User: The target is holo-[acyl-carrier-protein] synthase from Lactobacillales.

Target sequence: MIIGHGIDLQEIAPIKATYQKNPRFAAKVLTAKELELFSSLKGKKQIEFLAGRWSAKEAFSKALGTGIGPVTFQDMEILRDKRGAPYVSKSPVPAKIWLSISHSGNFVQASVILEEDNESKSS

Starting minibinder: GLRAAMRVFEAKLNQLGREILIMQRARASQPPSRELDEIEAEHGRIKIEFVGAQAEEEVTDELRRDFANLQRRFGALRRRFDAFAARQ

Structure prediction before any mutation:
Amino acid sequence: MIIGHGIDLQEIAPIKATYQKNPRFAAKVLTAKELELFSSLKGKKQIEFLAGRWSAKEAFSKALGTGIGPVTFQDMEILRDKRGAPYVSKSPVPAKIWLSISHSGNFVQASVILEEDNESKSS
Amino acid sequence: GLRAAMRVFEAKLNQLGREILIMQRARASQPPSRELDEIEAEHGRIKIEFVGAQAEEEVTDELRRDFANLQRRFGALRRRFDAFAARQ
């Protein structure tokens, strides 16, 4: 059963500006493992990565219906699988999480679907 | 503190968005929604700056003023929506 859905559309420029002014911004948004991936990137791709993770975590908070308040950026971790696709490696909820991240031009977009994994208990 | 106030504001913002969506689906008339889009955009910018400011442990007076201005804009929109809803 789908128990939540969140979408976030995020301009890249505010993320870039804030990171350039306050480089430790990235450590507030990213987990240690995400920072390793971030640090391996340069230029535009590095900023797109940061904006993508921000957007994904915003979409996740919207899917929960709570906003950022009870869920912090450190409670969710998004790594890459063997094919390079993003996946959620850490989450504060026991739900299945379906995540998509894309970017076009000056924007990044994330979509999160939360699915309850209790089908075996219904009857 | 400012963190707590921003958290409360986000909840209020999300609630008004749901109310507008429900009214649009249930009624022929169009509730005021354009300014909510603008407030949501500014809230996103302020949130990004706030997280950046927290990383430096220094929240500026400019950021506090921007948030206060946004809260006033939201209050005005909430009152207009409530008046609109009362006429439905």

Model: All structures and changes in binding described here are computed predictions, not laboratory measurements.

User: What does p.Glu56Pro do in the first round? This binder loop residue touches target Asn22 and forms a salt bridge with target Arg24.

Model: The ranking is essentially unchanged, so the starting design remains the incumbent. Proline makes no lasting contact, but the binder moves, and its backbone gains hydrogen bonds to target Asn22 and Lys28. These may offset the lost salt bridge.

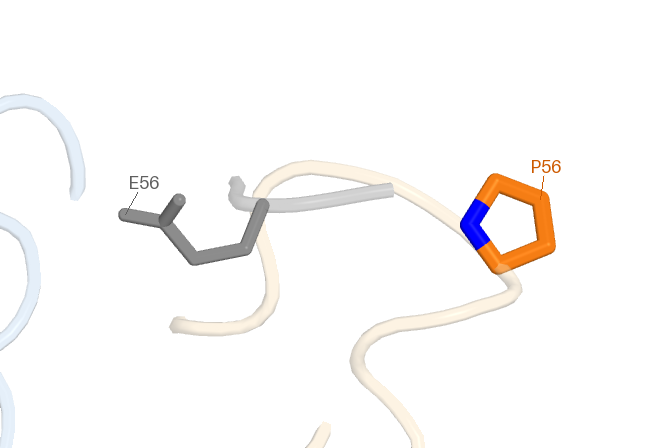
Close-up of p.Glu56Pro with the old binder overlaid on the new pose, old side chain gray and new orange; target residues, otherwise blue, are too distant to appear. Throughout, dashed lines are the polar contacts of just the one model drawn; the description keeps to bonds found in a majority of the models.

User: What about p.Glu10Gln with p.Ile48Ser? Binder Glu10, in helix 1, lies near the like-charged target Glu58. Ile48, in helix 2, nestles against target Pro14, Ile15, Thr18, Phe25 and Trp54.

Model: The pair ranks lower. The binder docks differently, with Gln10 disengaged and Ser48 offering only a backbone hydrogen bond to target Thr18. Small, polar serine probably cannot cover that largely hydrophobic patch, though neither edit is tested alone.

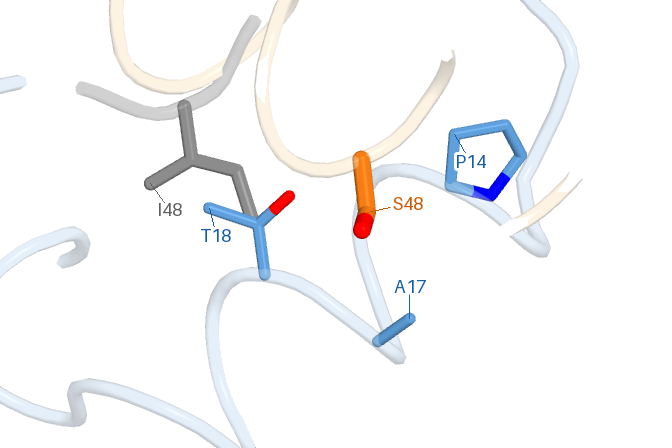
Close-up of p.Ile48Ser with target Pro14, Ala17 and Thr18, the old binder overlaid on the new pose.

User: And p.Ile48Trp with p.Ala55Asp? Ile48 occupies that same patch, while Ala55, further along helix 2, rests against target Arg24 and Lys28.

Model: Together they are predicted to weaken binding greatly, and no reliable placement of the binder emerges. Tryptophan may be too large for the patch, or aspartate may suit the helix poorly. Their effects cannot be separated.

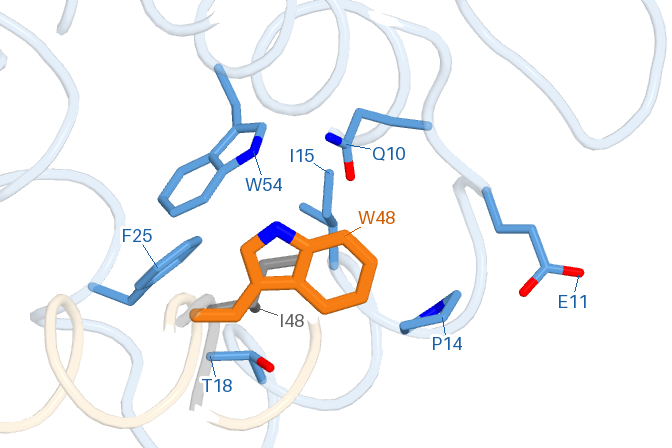
Close-up of p.Ile48Trp among target Gln10, Glu11, Pro14, Ile15, Thr18, Phe25 and Trp54.

User: How does p.Val51Ile fare? Binder Val51, in helix 2, touches target Phe25, Lys28, Trp54 and Phe73.

Model: It ranks level with the incumbent, which stays. Isoleucine meets the same residues, while the binder moves enough to trade some contacts around target Asn22 and Arg24. This aromatic surface seems to accept either branched hydrophobic side chain.

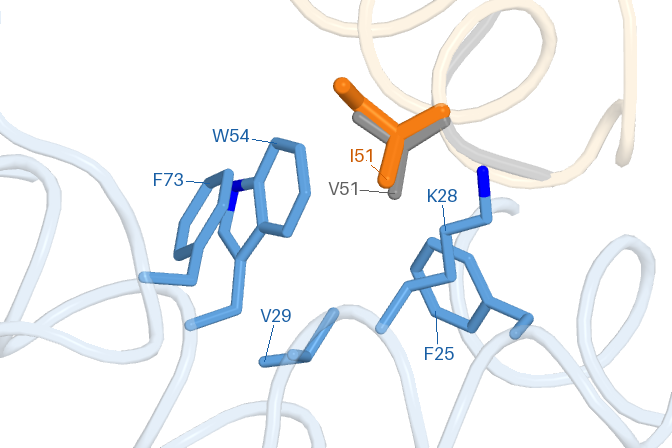
Close-up of p.Val51Ile with target Phe25, Lys28, Val29, Trp54 and Phe73.

User: Suppose the edits are p.Glu10Asp and p.Val51Pro, changing the binder's acid near target Glu58 and its valine on that aromatic surface.

Model: That design ranks far lower, with no trustworthy binding arrangement. Proline lacks the backbone NH that a helix needs and could distort helix 2. It is the likelier cause, but a contribution from Asp10 cannot be excluded.

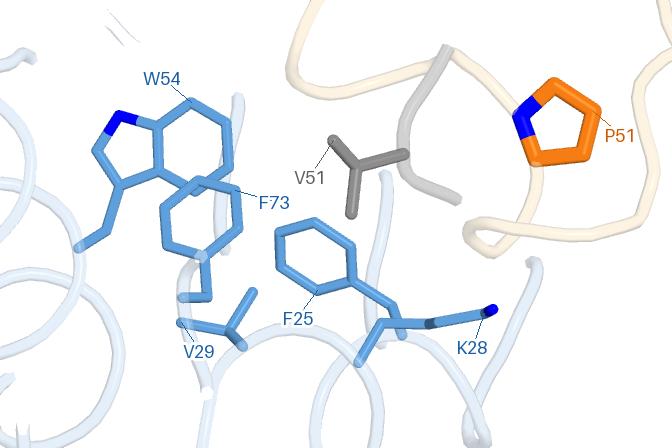
Close-up of p.Val51Pro with target Phe25, Lys28, Val29, Trp54 and Phe73, the variant overlaid on the earlier pose.

User: What happens with p.Lys47Gln? Binder Lys47, in helix 2, lies against target Trp54 and Glu58 and forms a salt bridge with the latter.

Model: The edit is predicted to strengthen binding, and this design becomes the incumbent. Gln47 keeps the Trp54 contact and reaches target Ile68, while binder Glu10 no longer sits close to Glu58. A neutral amide may be easier to bury among these hydrophobic groups than a charge, even a paired one.

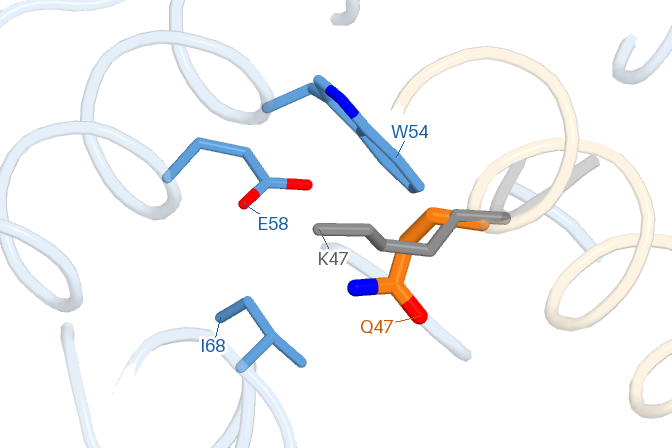
Close-up of p.Lys47Gln with target Trp54, Glu58 and Ile68.

User: With Gln47 in place, what does p.Glu49Gln do? Binder Glu49 is in helix 2 and has no consistent partner on the target.

Model: It ranks lower. Gln49 only grazes target Thr18, and binder Gln47 loses its contact with target Trp54. That loss may matter, but binder Arg45 and Glu56 gain salt bridges to target Glu11 and Arg24, so the contacts give no clear explanation.

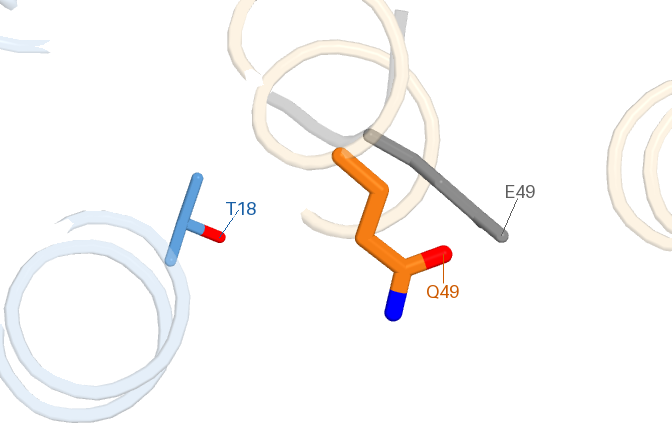
Close-up of p.Glu49Gln beside target Thr18.

User: How about p.Asn14Asp with p.Gln47Lys? Binder Asn14, in helix 1, makes no regular target contact, and Gln47 touches target Trp54 and Ile68.

Model: Predicted binding weakens. Asp14 also stays clear of the target, while Lys47 recovers the salt bridge to target Glu58 but gives up Ile68. The reversal probably explains the drop, since glutamine already outranks lysine when that is the only difference.

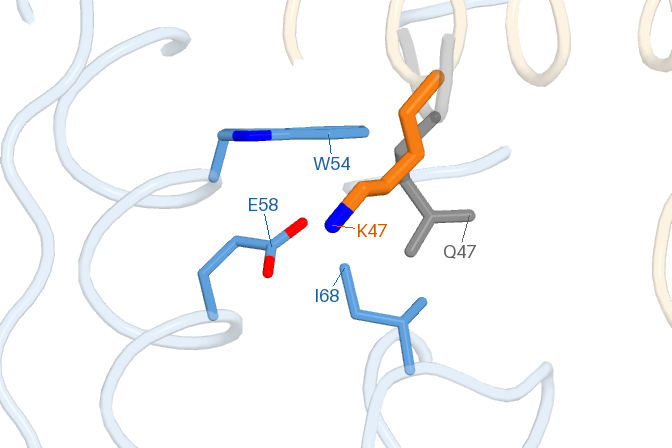
Close-up of p.Gln47Lys with target Trp54, Glu58 and Ile68.

User: What of p.Ala55Thr? In the incumbent, binder Ala55 touches target Arg24 and Phe25, and its backbone hydrogen-bonds to target Asn22 and Arg24.

Model: This ranks below the incumbent. Thr55 lies against target Arg24 and Lys28, without the Phe25 contact or those backbone bonds. Alanine's small size may let this end of the helix approach more closely.

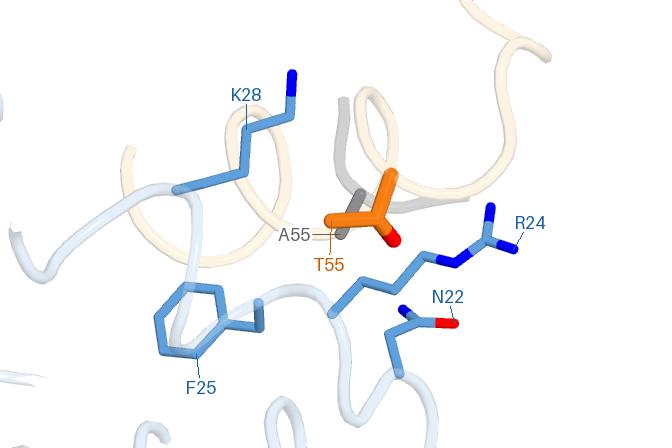
Close-up of p.Ala55Thr with target Asn22, Arg24, Phe25 and Lys28.

User: And p.Ala55Glu, replacing the same alanine beside target Asn22, Arg24 and Phe25?

Model: It is predicted to weaken binding. Glu55 forms salt bridges with target Arg24 and Lys28 and touches Asn22, but the backbone bonds disappear, and binder Glu56 loses its Asn22 contact. Exposed charge pairs apparently do not make up for alanine's close fit.

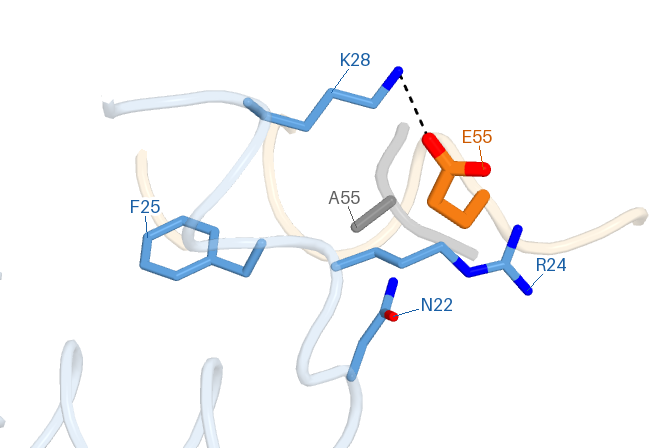
Close-up of p.Ala55Glu with target Asn22, Arg24, Phe25 and Lys28.

User: Where does p.Glu56Gly land? In the incumbent, this binder loop residue leans on target Asn22.

Model: It ranks far lower. Gly56 only brushes Asn22, binder Ala55 loses its backbone bond to target Arg24, and binder Glu10 again approaches target Glu58. Proline shed this position's contacts without penalty in the starting design, so glycine's flexibility may matter more than the missing side chain.

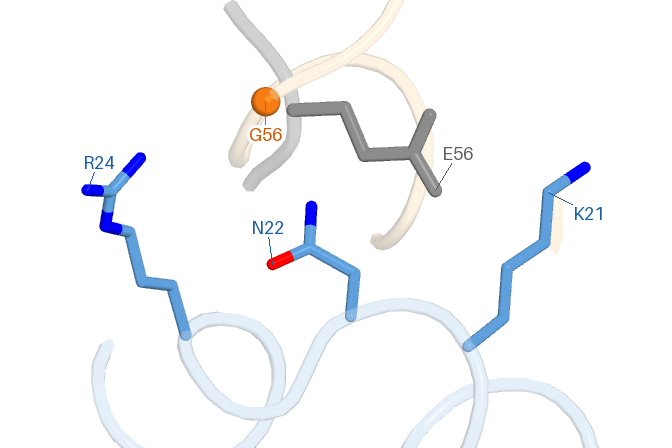
Close-up of p.Glu56Gly with target Lys21, Asn22 and Arg24.

User: What comes of p.Asn14Asp with p.Gln24Arg? Both binder residues are in helix 1, and neither regularly touches the target.

Model: The pair ranks far higher and becomes the incumbent. Asp14 now rests against target Ile68 and Gly69, although the binder's new Arg24 makes no persistent contact. Binder Leu21 meets target Lys62 and Gly65, and binder Arg25 hydrogen-bonds to the backbone of that Lys62.

Helix 1 thus seems to supply an additional binding surface. Neither edit can take the credit alone, and Asp14 made no such contacts in the earlier design with Lys47 and Gln24.

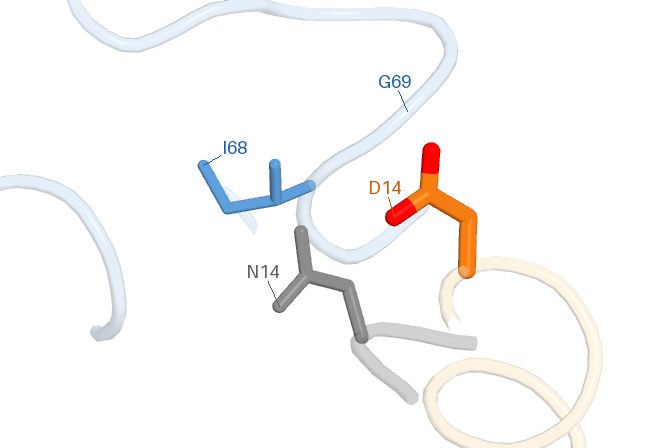
Close-up of p.Asn14Asp with target Ile68 and Gly69, the old binder overlaid on the new pose.

User: Building on that design, what about p.Glu49Gly with p.Glu56Asp? Binder Glu49 skims target Thr18, while Glu56 touches and hydrogen-bonds to target Asn22.

Model: Predicted binding weakens sharply. Gly49 is out of contact, while Asp56 keeps the hydrogen bond and adds a salt bridge to target Lys21. However, binder Asp14 leaves target Ile68 and Gly69, and binder Leu21 leaves target Lys62. Glycine may loosen helix 2, or the shorter acid may reposition the binder.

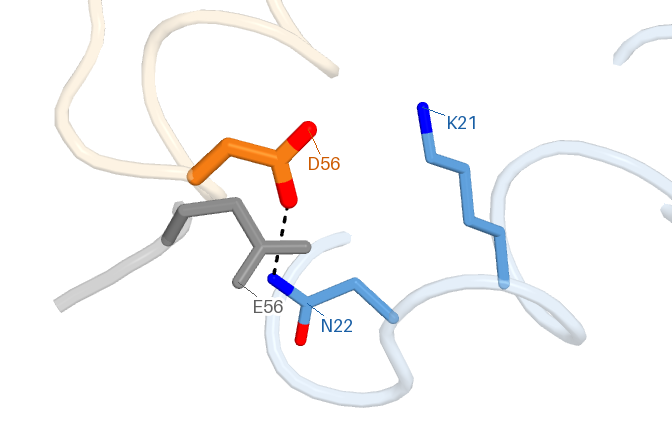
Close-up of p.Glu56Asp with target Lys21 and Asn22.

User: What does p.Gln47Trp do? Binder Gln47 now lies against target Trp54 and hydrogen-bonds to target Glu58.

Model: It ranks far lower. Trp47 touches target Trp54, Glu58, Ile68 and Phe73, but the hydrogen bond is gone and the binder is displaced. Binder Asp14 loses its contacts, and Leu21 parts from target Lys62. The bulky ring plausibly gains local packing at the expense of helix 1.

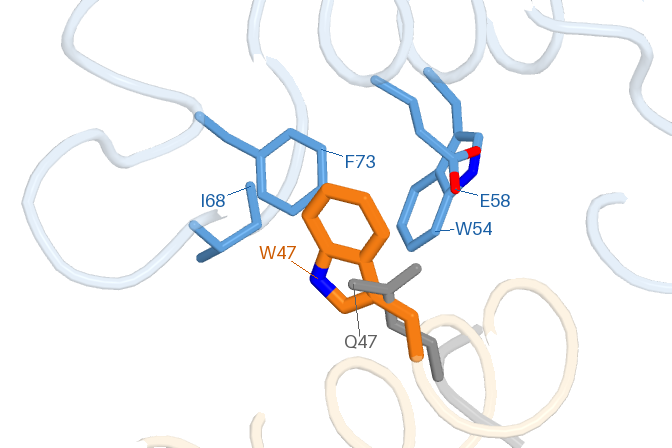
Close-up of p.Gln47Trp with target Trp54, Glu58, Ile68 and Phe73.

User: How does p.Ala55Val compare? Binder Ala55 currently sits against target Arg24 and Lys28.

Model: It is predicted to weaken binding greatly. Valine keeps those neighbors and adds target Asn22 and Phe25, yet the same helix 1 contacts of binder Asp14 and Leu21 vanish. With threonine and glutamate also ranking lower, size looks like the common problem, whatever the polarity.

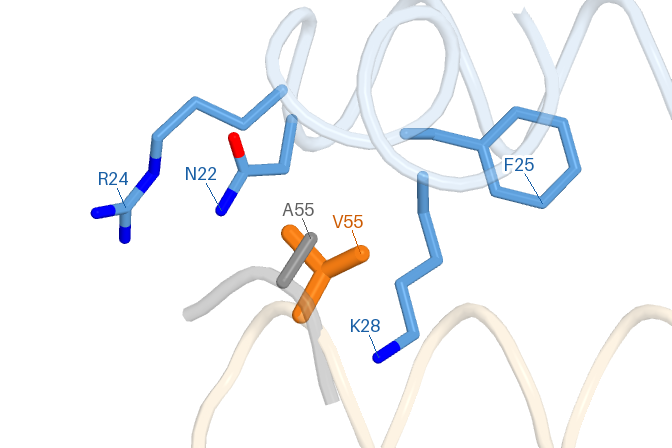
Close-up of p.Ala55Val with target Asn22, Arg24, Phe25 and Lys28.

User: And p.Gln47Lys with p.Phe67Leu? Binder Gln47 engages target Trp54 and Glu58, while Phe67, in helix 3, has no stable target contact.

Model: The combination ranks far below the incumbent. Lys47 touches Trp54 and forms a salt bridge with Glu58, and Leu67 stays off the target. The binder shifts, again separating its Asp14 from the target and its Leu21 from target Lys62. This fits lysine's earlier showing, though Leu67 could also disturb the binder's own packing.

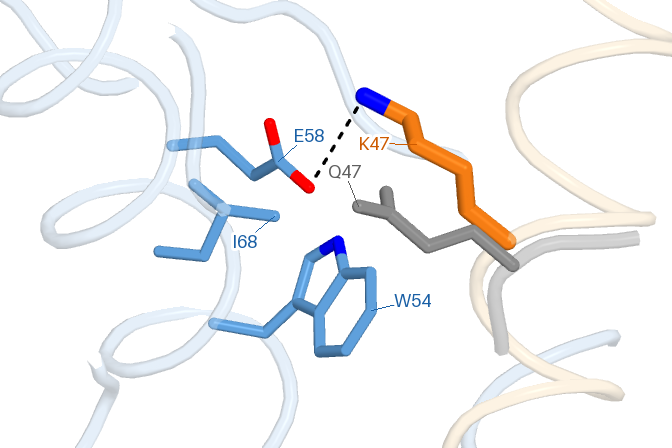
Close-up of p.Gln47Lys alongside target Trp54, Glu58 and Ile68.

User: Which design is best overall, and what does this target want from a binder?

Model: The best carries p.Asn14Asp, p.Gln24Arg and p.Lys47Gln. It ranks far higher than the starting design, and its interface is predicted with confidence.

Final sequence: GLRAAMRVFEAKLDQLGREILIMRRARASQPPSRELDEIEAEHGRIQIEFVGAQAEEEVTDELRRDFANLQRRFGALRRRFDAFAARQ

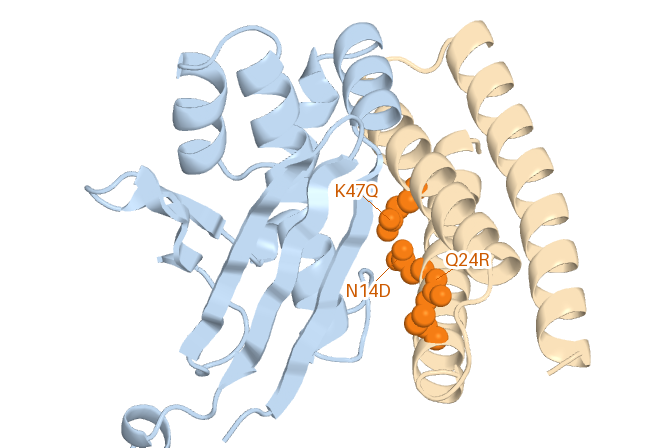
The whole final complex, with the target pale blue, the binder pale orange and side chains that differ from the start as orange spheres.

The predictions favor a hydrophobic center on binder helix 2, with Ile48 against target Pro14, Ile15, Thr18, Phe25 and Trp54, and valine or isoleucine at 51 against target Phe25, Lys28 and Trp54. Beside it, they prefer neutral glutamine at 47, hydrogen-bonded to target Glu58, and small alanine at 55. Glutamate is worth keeping at 49 and 56, although proline at 56 is tolerated in the starting design.

They also favor helix 1 lying along the target from Lys62 to Gly69, through binder Asp14, Leu21 and Arg25, an arrangement seen when edits 14 and 24 join Gln47. Around the rim, binder Glu40, Arg45 and Glu57 pair with target Lys62, Glu11 and Arg24, respectively, and binder Glu62 and Asp66 pair with target Lys21, though no round tests these positions.

The predictions argue against lysine or tryptophan at binder position 47, larger residues at 55 and glycine at 56. Serine or tryptophan at 48, glycine at 49 and proline at 51 are also suspect, but appear only in paired edits. An extra salt bridge or broader local packing tends not to help predicted binding when it costs backbone hydrogen bonds or draws helix 1 away from the target.